Editing a minibinder against a bacterial PadR domain

The target was a bacterial protein, the transcription regulator PadR N-terminal domain-containing protein.

Target sequence: MSPMVKLPLATEHALLGCLWDRPMHAYEMHRTMMEARALGLVWRLKQAQLYALLARLEDAGYIASTTETQGTRPPRKILHLTESGRQAYQTWLHSPVEHARDFRIEFLAKLFFAQQHDPNTVAALVDTQRQACEAWLVDLRARIQHLAETQPFERLVQEFRVGQIEAILRWLDTCALTLAPGEPA

Starting binder sequence: HNLEEEIEEVEEEMEILFQIFETLEALGATPENQRIIARIWREMIRLMSILLELQAQLAEEEDAEEGGQ

Backbone model:
Amino acid sequence: MSPMVKLPLATEHALLGCLWDRPMHAYEMHRTMMEARALGLVWRLKQAQLYALLARLEDAGYIASTTETQGTRPPRKILHLTESGRQAYQTWLHSPVEHARDFRIEFLAKLFFAQQHDPNTVAALVDTQRQACEAWLVDLRARIQHLAETQPFERLVQEFRVGQIEAILRWLDTCALTLAPGEPA
Amino acid sequence: HNLEEEIEEVEEEMEILFQIFETLEALGATPENQRIIARIWREMIRLMSILLELQAQLAEEEDAEEGGQ
């Protein structure tokens, strides 16, 4: 197995996030994910894909199932987080994404779930992500400083990347102001 | 072939296996049906791992086209 890329691993962590407050059926999870506006706009999961992801998470020990046997209806599986699943979700939620491209899906998922916890969780996520982005800028600016004058195209490429990260930092400030007003980082 | 075609092929195979699973579950919990269902889910997990890798590769390809990281 190659851990090169985490897309769409954010999908699996989003499933853990859906189970944070209470156990639920897989059917309910599918409806919840599709009805969550931000998640529904970013992810479109077919039912087969959802069930396969749940099977993977159960195999990894992050979720467990029990059978609902009440009444005369056919048995249904109720899913809940294990202690490992809770820990994996929390670690993911409080970790920064590693690349600018991860803001398109993974960071938005983290932000969506952070706001459901409380404003302090949003502030902490934003602060942690800001620190990572600032480190990226230090590295990029050092690289630009060491480019030879005969490398103008490489300079343009790196300056473009600096601009992207600066825009992300401004957007992160907006996230904190919008979703965590008055909270200390 | 391109990554989008590979993704569509994996998605279609997963949909077919899911339909077979639903049919078998509706027929009842015989030992033979349960064994077939277990094999279907092992394959579904394998296909999901492939799908995740293909989608990750597609995301990297799109970043390279945009001059991103």
């Amino acid at each position: 197995m190659s851990p090169m890329v985490k897309l769409p691993l954010a999908t699996e962590h989003a499933l853990l996030g859906c189970l944070w407050d209470r156990p639920m059926h897989a059917y309910e999870m599918h409806r919840t994910m599709m009805e969550a506006r931000a998640l529904g706009l970013v992810w479109r999961l077919k039912q087969a894909q959802l069930y396969a992801l749940l099977a993977r998470l159960e195999d990894a020990g992050y979720i467990a199932s029990t059978t609902e046997t009440q009444g005369t209806r056919p048995p249904r599986k109720i899913l809940h987080l294990t202690e490992s699943g809770r820990q994996a979700y929390q670690t993911w939620l409080h970790s920064p994404v590693e690349h600018a491209r991860d803001f398109r899906i993974e960071f938005l998922a983290k932000l969506f779930f952070a706001q459901q916890h409380d404003p302090n969780t949003v502030a902490a996520l934003v602060d942690t992500q800001r620190q990572a982005c600032e480190a990226w800028l230090v590295d990029l600016r050092a690289r630009i400083q060491h480019l030879a004058e005969t490398q103008p195209f490489e300079r343009l490429v790196q300056e473009f990347r600096v601009g992207q990260i600066e825009a992300i930092l401004r957007w992160l400030d907006t996230c904190a102001l919008t979703l965590a007003p008055g909270e200390p980082a | 072939h391109n990554l989008e075609e590979e993704i569509e092929e994996v998605e279609e195979e997963m949909e077919i296996l899911f339909q077979i699973f639903e049919t078998l579950e509706a027929l009842g919990a015989t030992p033979e049906n349960q064994r077939i269902i277990a094999r279907i889910w092992r394959e579904m997990i394998r296909l999901m791992s492939i799908l995740l890798e293909l989608q990750a590769q597609l995301a990297e390809e799109e970043d390279a086209e945009e001059g991103g990281q």

Every structure and binding effect described here was predicted by computation, and none was measured.

The first mutant, E66R, was predicted to leave the binder less able to bind the target. The binder's E66, late in its second helix, had no stable contact with the target, and with arginine there the complex could not be modelled with confidence. The edit reversed a charge, but the contacts did not explain the result. The starting design remained the parent sequence, the best so far and the basis for the next edit.

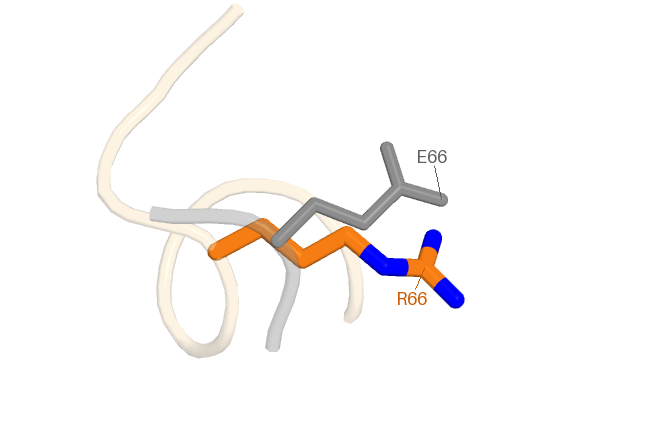
E66R on the binder, with the old side chain gray and the new one orange; target residues would be blue, but none is close enough to be drawn. The close-ups each come from a single predicted structure, whose polar contacts are dashed; the text goes by what most predictions agree on, which may be fewer bonds.

For L52A, the prediction was impaired binding. The binder's L52, also on the second helix, had rested against the target's L53 and R56, and the alanine version yielded no reliable pose. Alanine has only a methyl group to offer, so it probably could not reach the surface that leucine had covered. We kept the leucine.

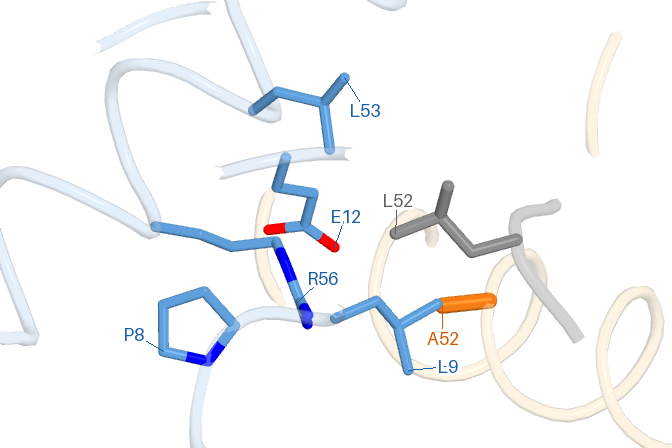
L52A on the binder, with target residues P8, L9, E12, L53 and R56.

I45K, in the binder's second helix, was computed to favor binding. Isoleucine had lain against the target's A55 and R56. Lysine still touched A55 and added a salt bridge to the target's D59, while elsewhere the binder's E11 gained a salt bridge to the target's K46. Think of lysine as a greasy stalk with a charged tip: it could plausibly preserve some packing while answering an acid on the target. This mutant became the parent sequence.

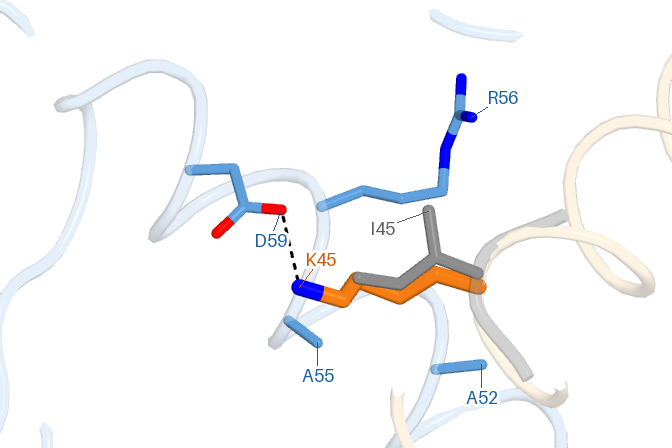
I45K on the binder, with target residues A52, A55, R56 and D59.

Carrying A56E, the binder was predicted to bind about as well as the parent sequence. Neither alanine nor glutamate at this second-helix position held a lasting contact. The pose shifted and the binder's A59 came to lie against the target's R101, but that brought no clear benefit, and the edit was left behind.

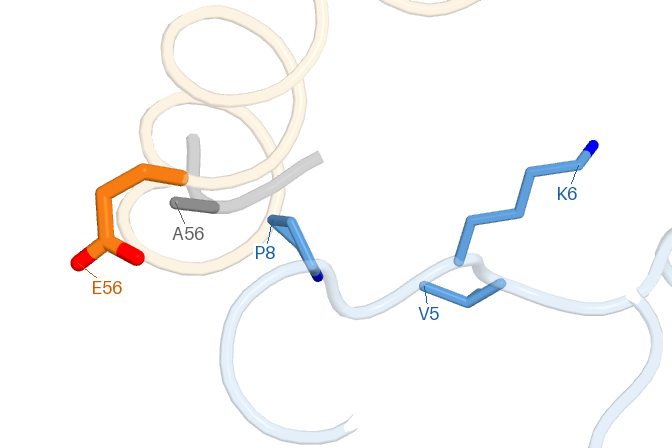
A56E on the binder, with target residues V5, K6 and P8.

The W41R mutant was expected to be better able to bind the target. Tryptophan, on the binder's second helix, had packed against the target's Y51. Arginine instead lay against the target's A55, hydrogen-bonded to its backbone, and formed salt bridges with E58 and D59. The broad, positive end of arginine is well suited to neighboring acids, which probably accounted for the gain. Notice, too, that Y51 was not left bare: the pose shifted, and the binder's F21 and M44 moved in against it. The parent sequence now carried both I45K and W41R.

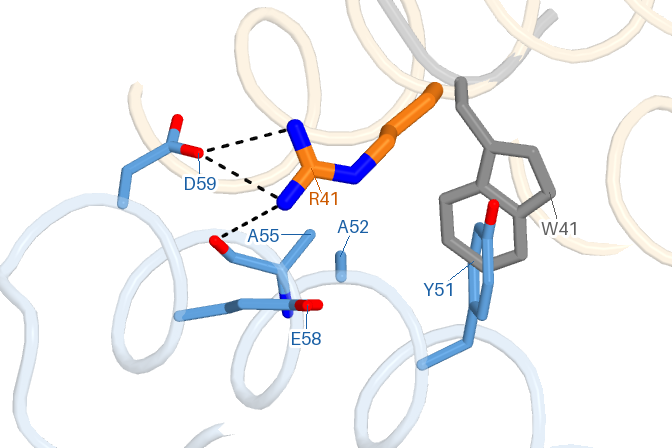
W41R on the binder, with target residues Y51, A52, A55, E58 and D59.

With M48Q, the calculation gave severely impaired binding. The binder's M48 had sat in the middle of the interface, against the target's A52, L53 and R56, and with glutamine no dependable pose emerged. The two side chains are similar in length, but glutamine ends in an amide that needs hydrogen-bonding partners, and this largely nonpolar spot probably could not supply them. Methionine stayed.

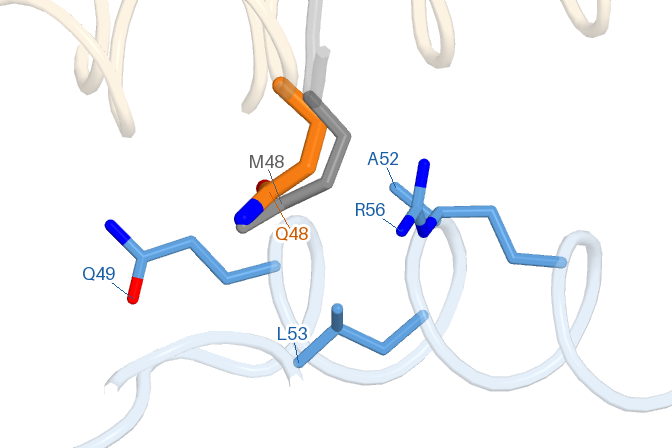
M48Q on the binder, with target residues Q49, A52, L53 and R56.

E62V, toward the end of the binder's second helix, had an essentially neutral influence on predicted binding. In the starting design, E62 had formed a salt bridge with the target's R104, but in the current parent sequence it no longer had a steady partner. Valine found none either. There was apparently little to lose or gain here, and the edit was not kept.

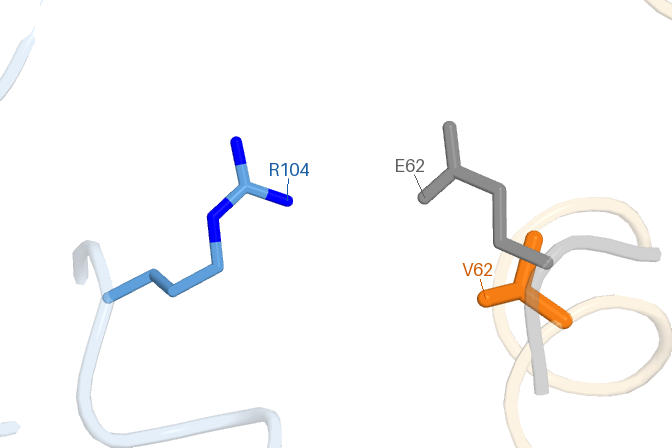
E62V on the binder, with target residue R104.

Next door, D63E left the binder about level with the parent sequence in computed binding. Aspartate had packed against the target's R101 and formed a salt bridge with it, and glutamate did the same. A flexible arginine could presumably accommodate an acid of either length. The parent sequence retained D63.

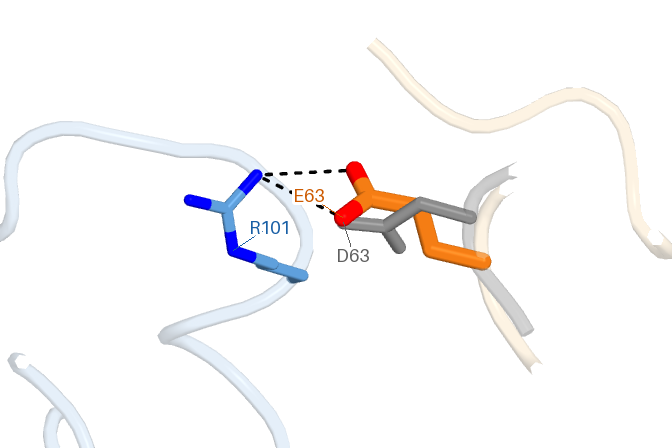
D63E on the binder, with target residue R101.

The F18H mutant was predicted to be less able to bind the target. On the binder's first helix, F18 had lain against the target's Q47, A48 and Y51, and histidine touched the very same residues. So the identity of the partners did not explain the loss. A reasonable inference is that the smaller, more polar ring covered this patch less well and was more costly to take out of water. Phenylalanine was kept.

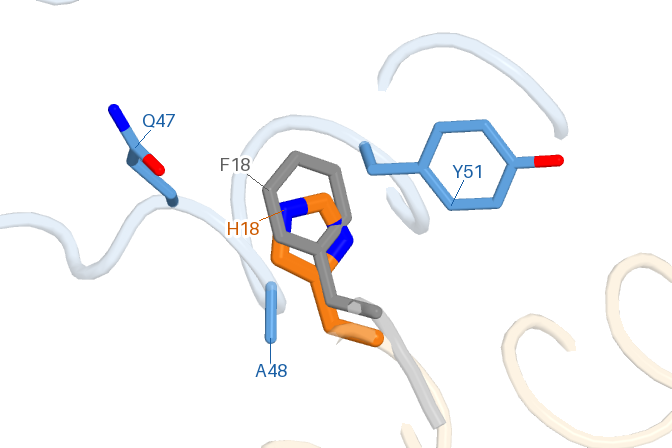
F18H on the binder, with target residues Q47, A48 and Y51.

For K45W, modelling indicated greatly impaired binding. The binder's lysine had packed against the target's A55, R56 and D59 and formed a salt bridge with D59. Tryptophan still touched R56 and D59, but lost both the salt bridge and the contact with A55. Since the uncharged isoleucine had been workable here, charge was probably only part of the story, and the bulky, rigid ring may simply have fitted badly. The edit was dropped.

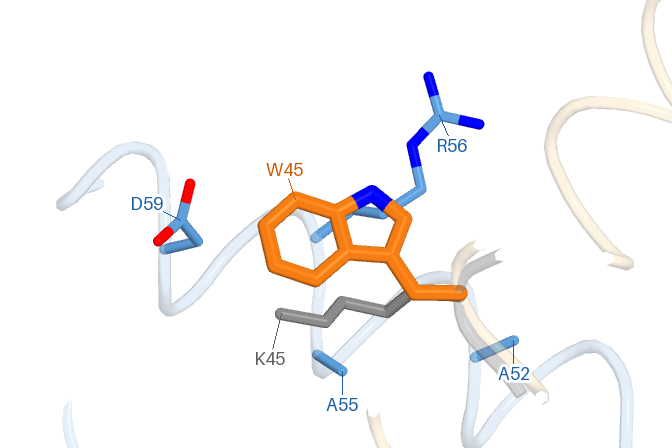
K45W on the binder, with target residues A52, A55, R56 and D59.

Made together, E15D, K45I and S49E were computed to favor binding. On the binder's first helix, E15 had only grazed the target's K46 and A48, whereas the shorter aspartate formed a salt bridge with K46. On the second helix, S49 had hydrogen-bonded to the target's R56, and glutamate turned that into a salt bridge. Position 45 returned to isoleucine, packing against the target's A55 and R56 and giving up the salt bridge to D59.

Why would undoing an earlier gain be tolerated? Lysine had helped before the binder had R41, which could also pair with the target's D59, so it may have become dispensable. The new charge pairs may have outweighed its loss as well. We could not divide the credit among the three edits, and all of them entered the parent sequence.

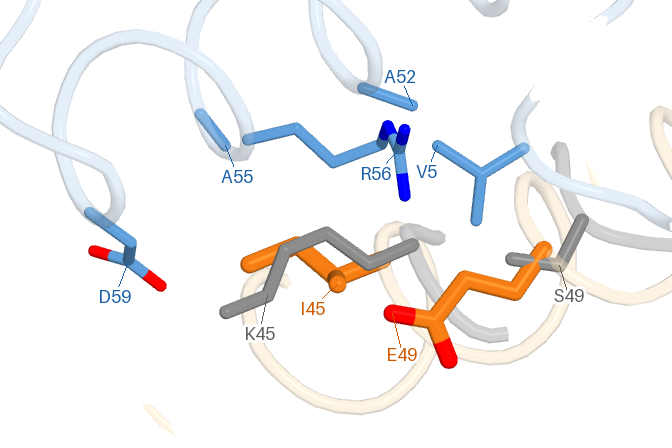
K45I and S49E on the binder, with target residues V5, A52, A55, R56 and D59.

Carrying F21K, E25D and M48Q, the binder was predicted to bind less well than that new parent sequence. On the first helix, K21 lay against the target's Y51 as phenylalanine had, and D25 just brushed the target's P74, where glutamate had made no stable contact. On the second helix, Q48 kept the target's A52, L53 and R56 but lost methionine's contact with Q49. M48Q was a likely contributor, having done harm on its own, though the other edits could not be judged separately. None was retained.

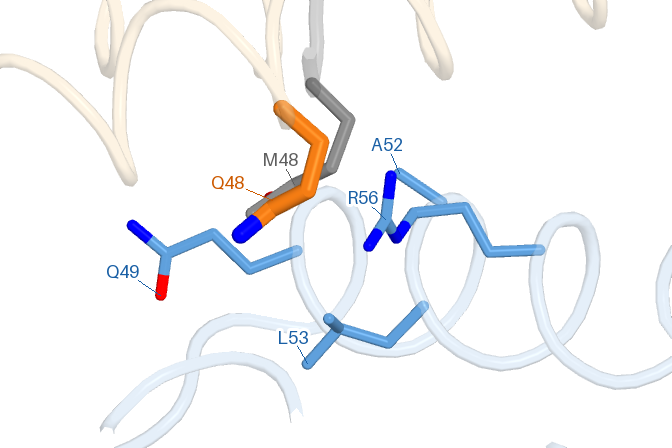
M48Q on the binder, with target residues Q49, A52, L53 and R56.

The mutant with E22Q, M48Q and L52S was expected to be less able to bind the target. The binder's residue 22, on the first helix, only skimmed the target's Q47 before and after. Q48 touched the target's A52 and L53 but no longer Q49 or R56. The binder's L52, which by now rested on the target's P8, gave way to a serine that hydrogen-bonded to R56. The pose shifted, and the binder's E49 lost its salt bridge to that arginine. A new hydrogen bond apparently did not repay the lost packing and charge pairing, although no single edit could be blamed. The parent sequence stood.

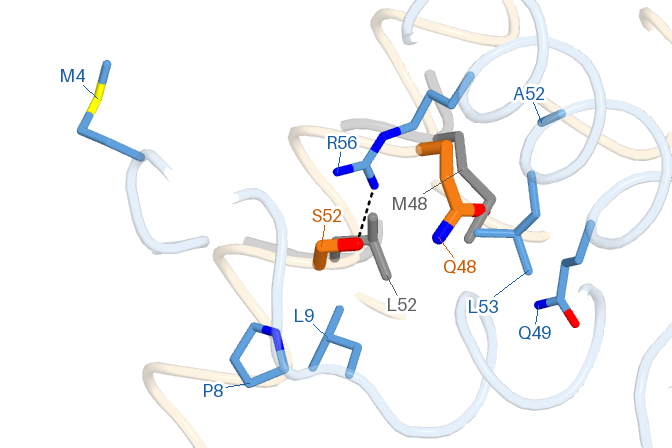
M48Q and L52S on the binder, with target residues M4, P8, L9, Q49, A52, L53 and R56.

For E11R, the prediction was sharply impaired binding. The binder's E11, on the first helix, had hydrogen-bonded to the target's Q49. Arginine scarcely reached Q49, and the pose moved. The edit replaced a hydrogen-bond acceptor with a donor and put a positive charge near the target's K46, and either change could have contributed. We kept the glutamate.

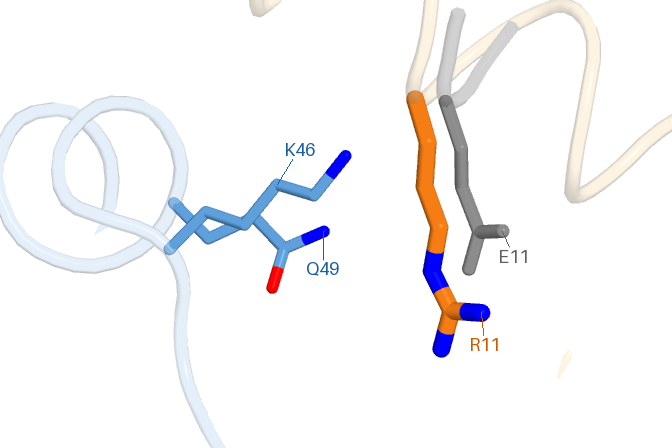
E11R on the binder, with target residues K46 and Q49.

E66L, near the binder's C-terminus, was computed to have little influence on binding. Glutamate had no steady contact, and leucine made only a glancing one with the target's F160. The acid itself therefore seemed unnecessary, and the earlier loss with arginine may have reflected the introduction of a positive charge. The edit was not carried forward.

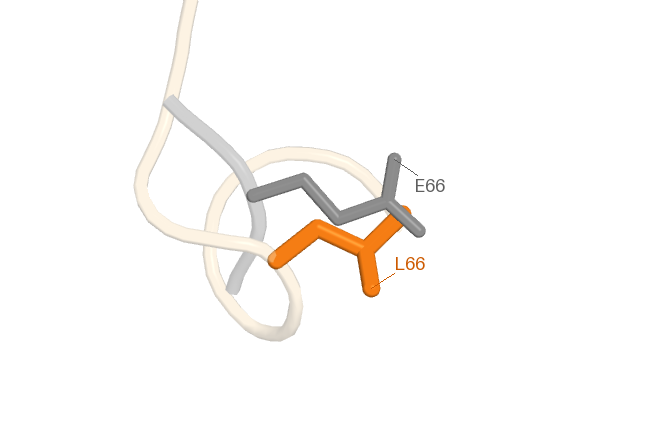
E66L, with the old binder laid onto the new pose and no target residue close enough to be drawn.

The best design overall was thus the mutant made with E15D, K45I and S49E. Because position 45 had come full circle, it differed from the start only by E15D, W41R and S49E. It was predicted to bind far better than the starting design, and its interface was modelled with confidence.

Final binder sequence: HNLEEEIEEVEEEMDILFQIFETLEALGATPENQRIIARIRREMIRLMEILLELQAQLAEEEDAEEGGQ

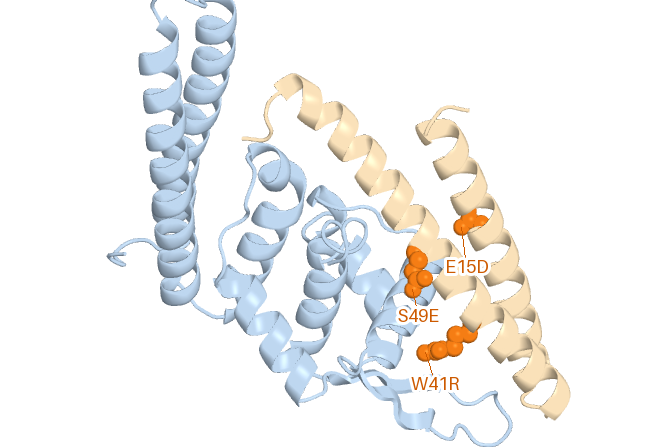
The whole final complex, with the target pale blue, the binder pale orange and the side chains that differ from the start as orange spheres.

So what did this target want from a binder? The predictions favored a nonpolar center: the binder's M48 against the target's Q49, A52, L53 and R56, F18 against Q47, A48 and Y51, and a leucine at binder position 52. The binder's M14, F21, M44 and L51 completed that surface, though none was tested alone. Binder position 45 accepted isoleucine or lysine, both of which reached the target's A55.

Around that center, the predictions favored complementary polar groups, most clearly the binder's R41 facing the target's E58 and D59, and the binder's E11 hydrogen-bonding to the target's Q49. Acids at binder positions 15 and 49, facing the target's K46 and R56, were supported only as part of a combined change. Either acid served at binder position 63, opposite the target's R101, and the edits at binder positions 56 and 62 made little difference. The changes to avoid in the binder, by these predictions, were polar replacements at 18 or 48, a small side chain at 52, tryptophan at 45, and arginine at 11 or 66.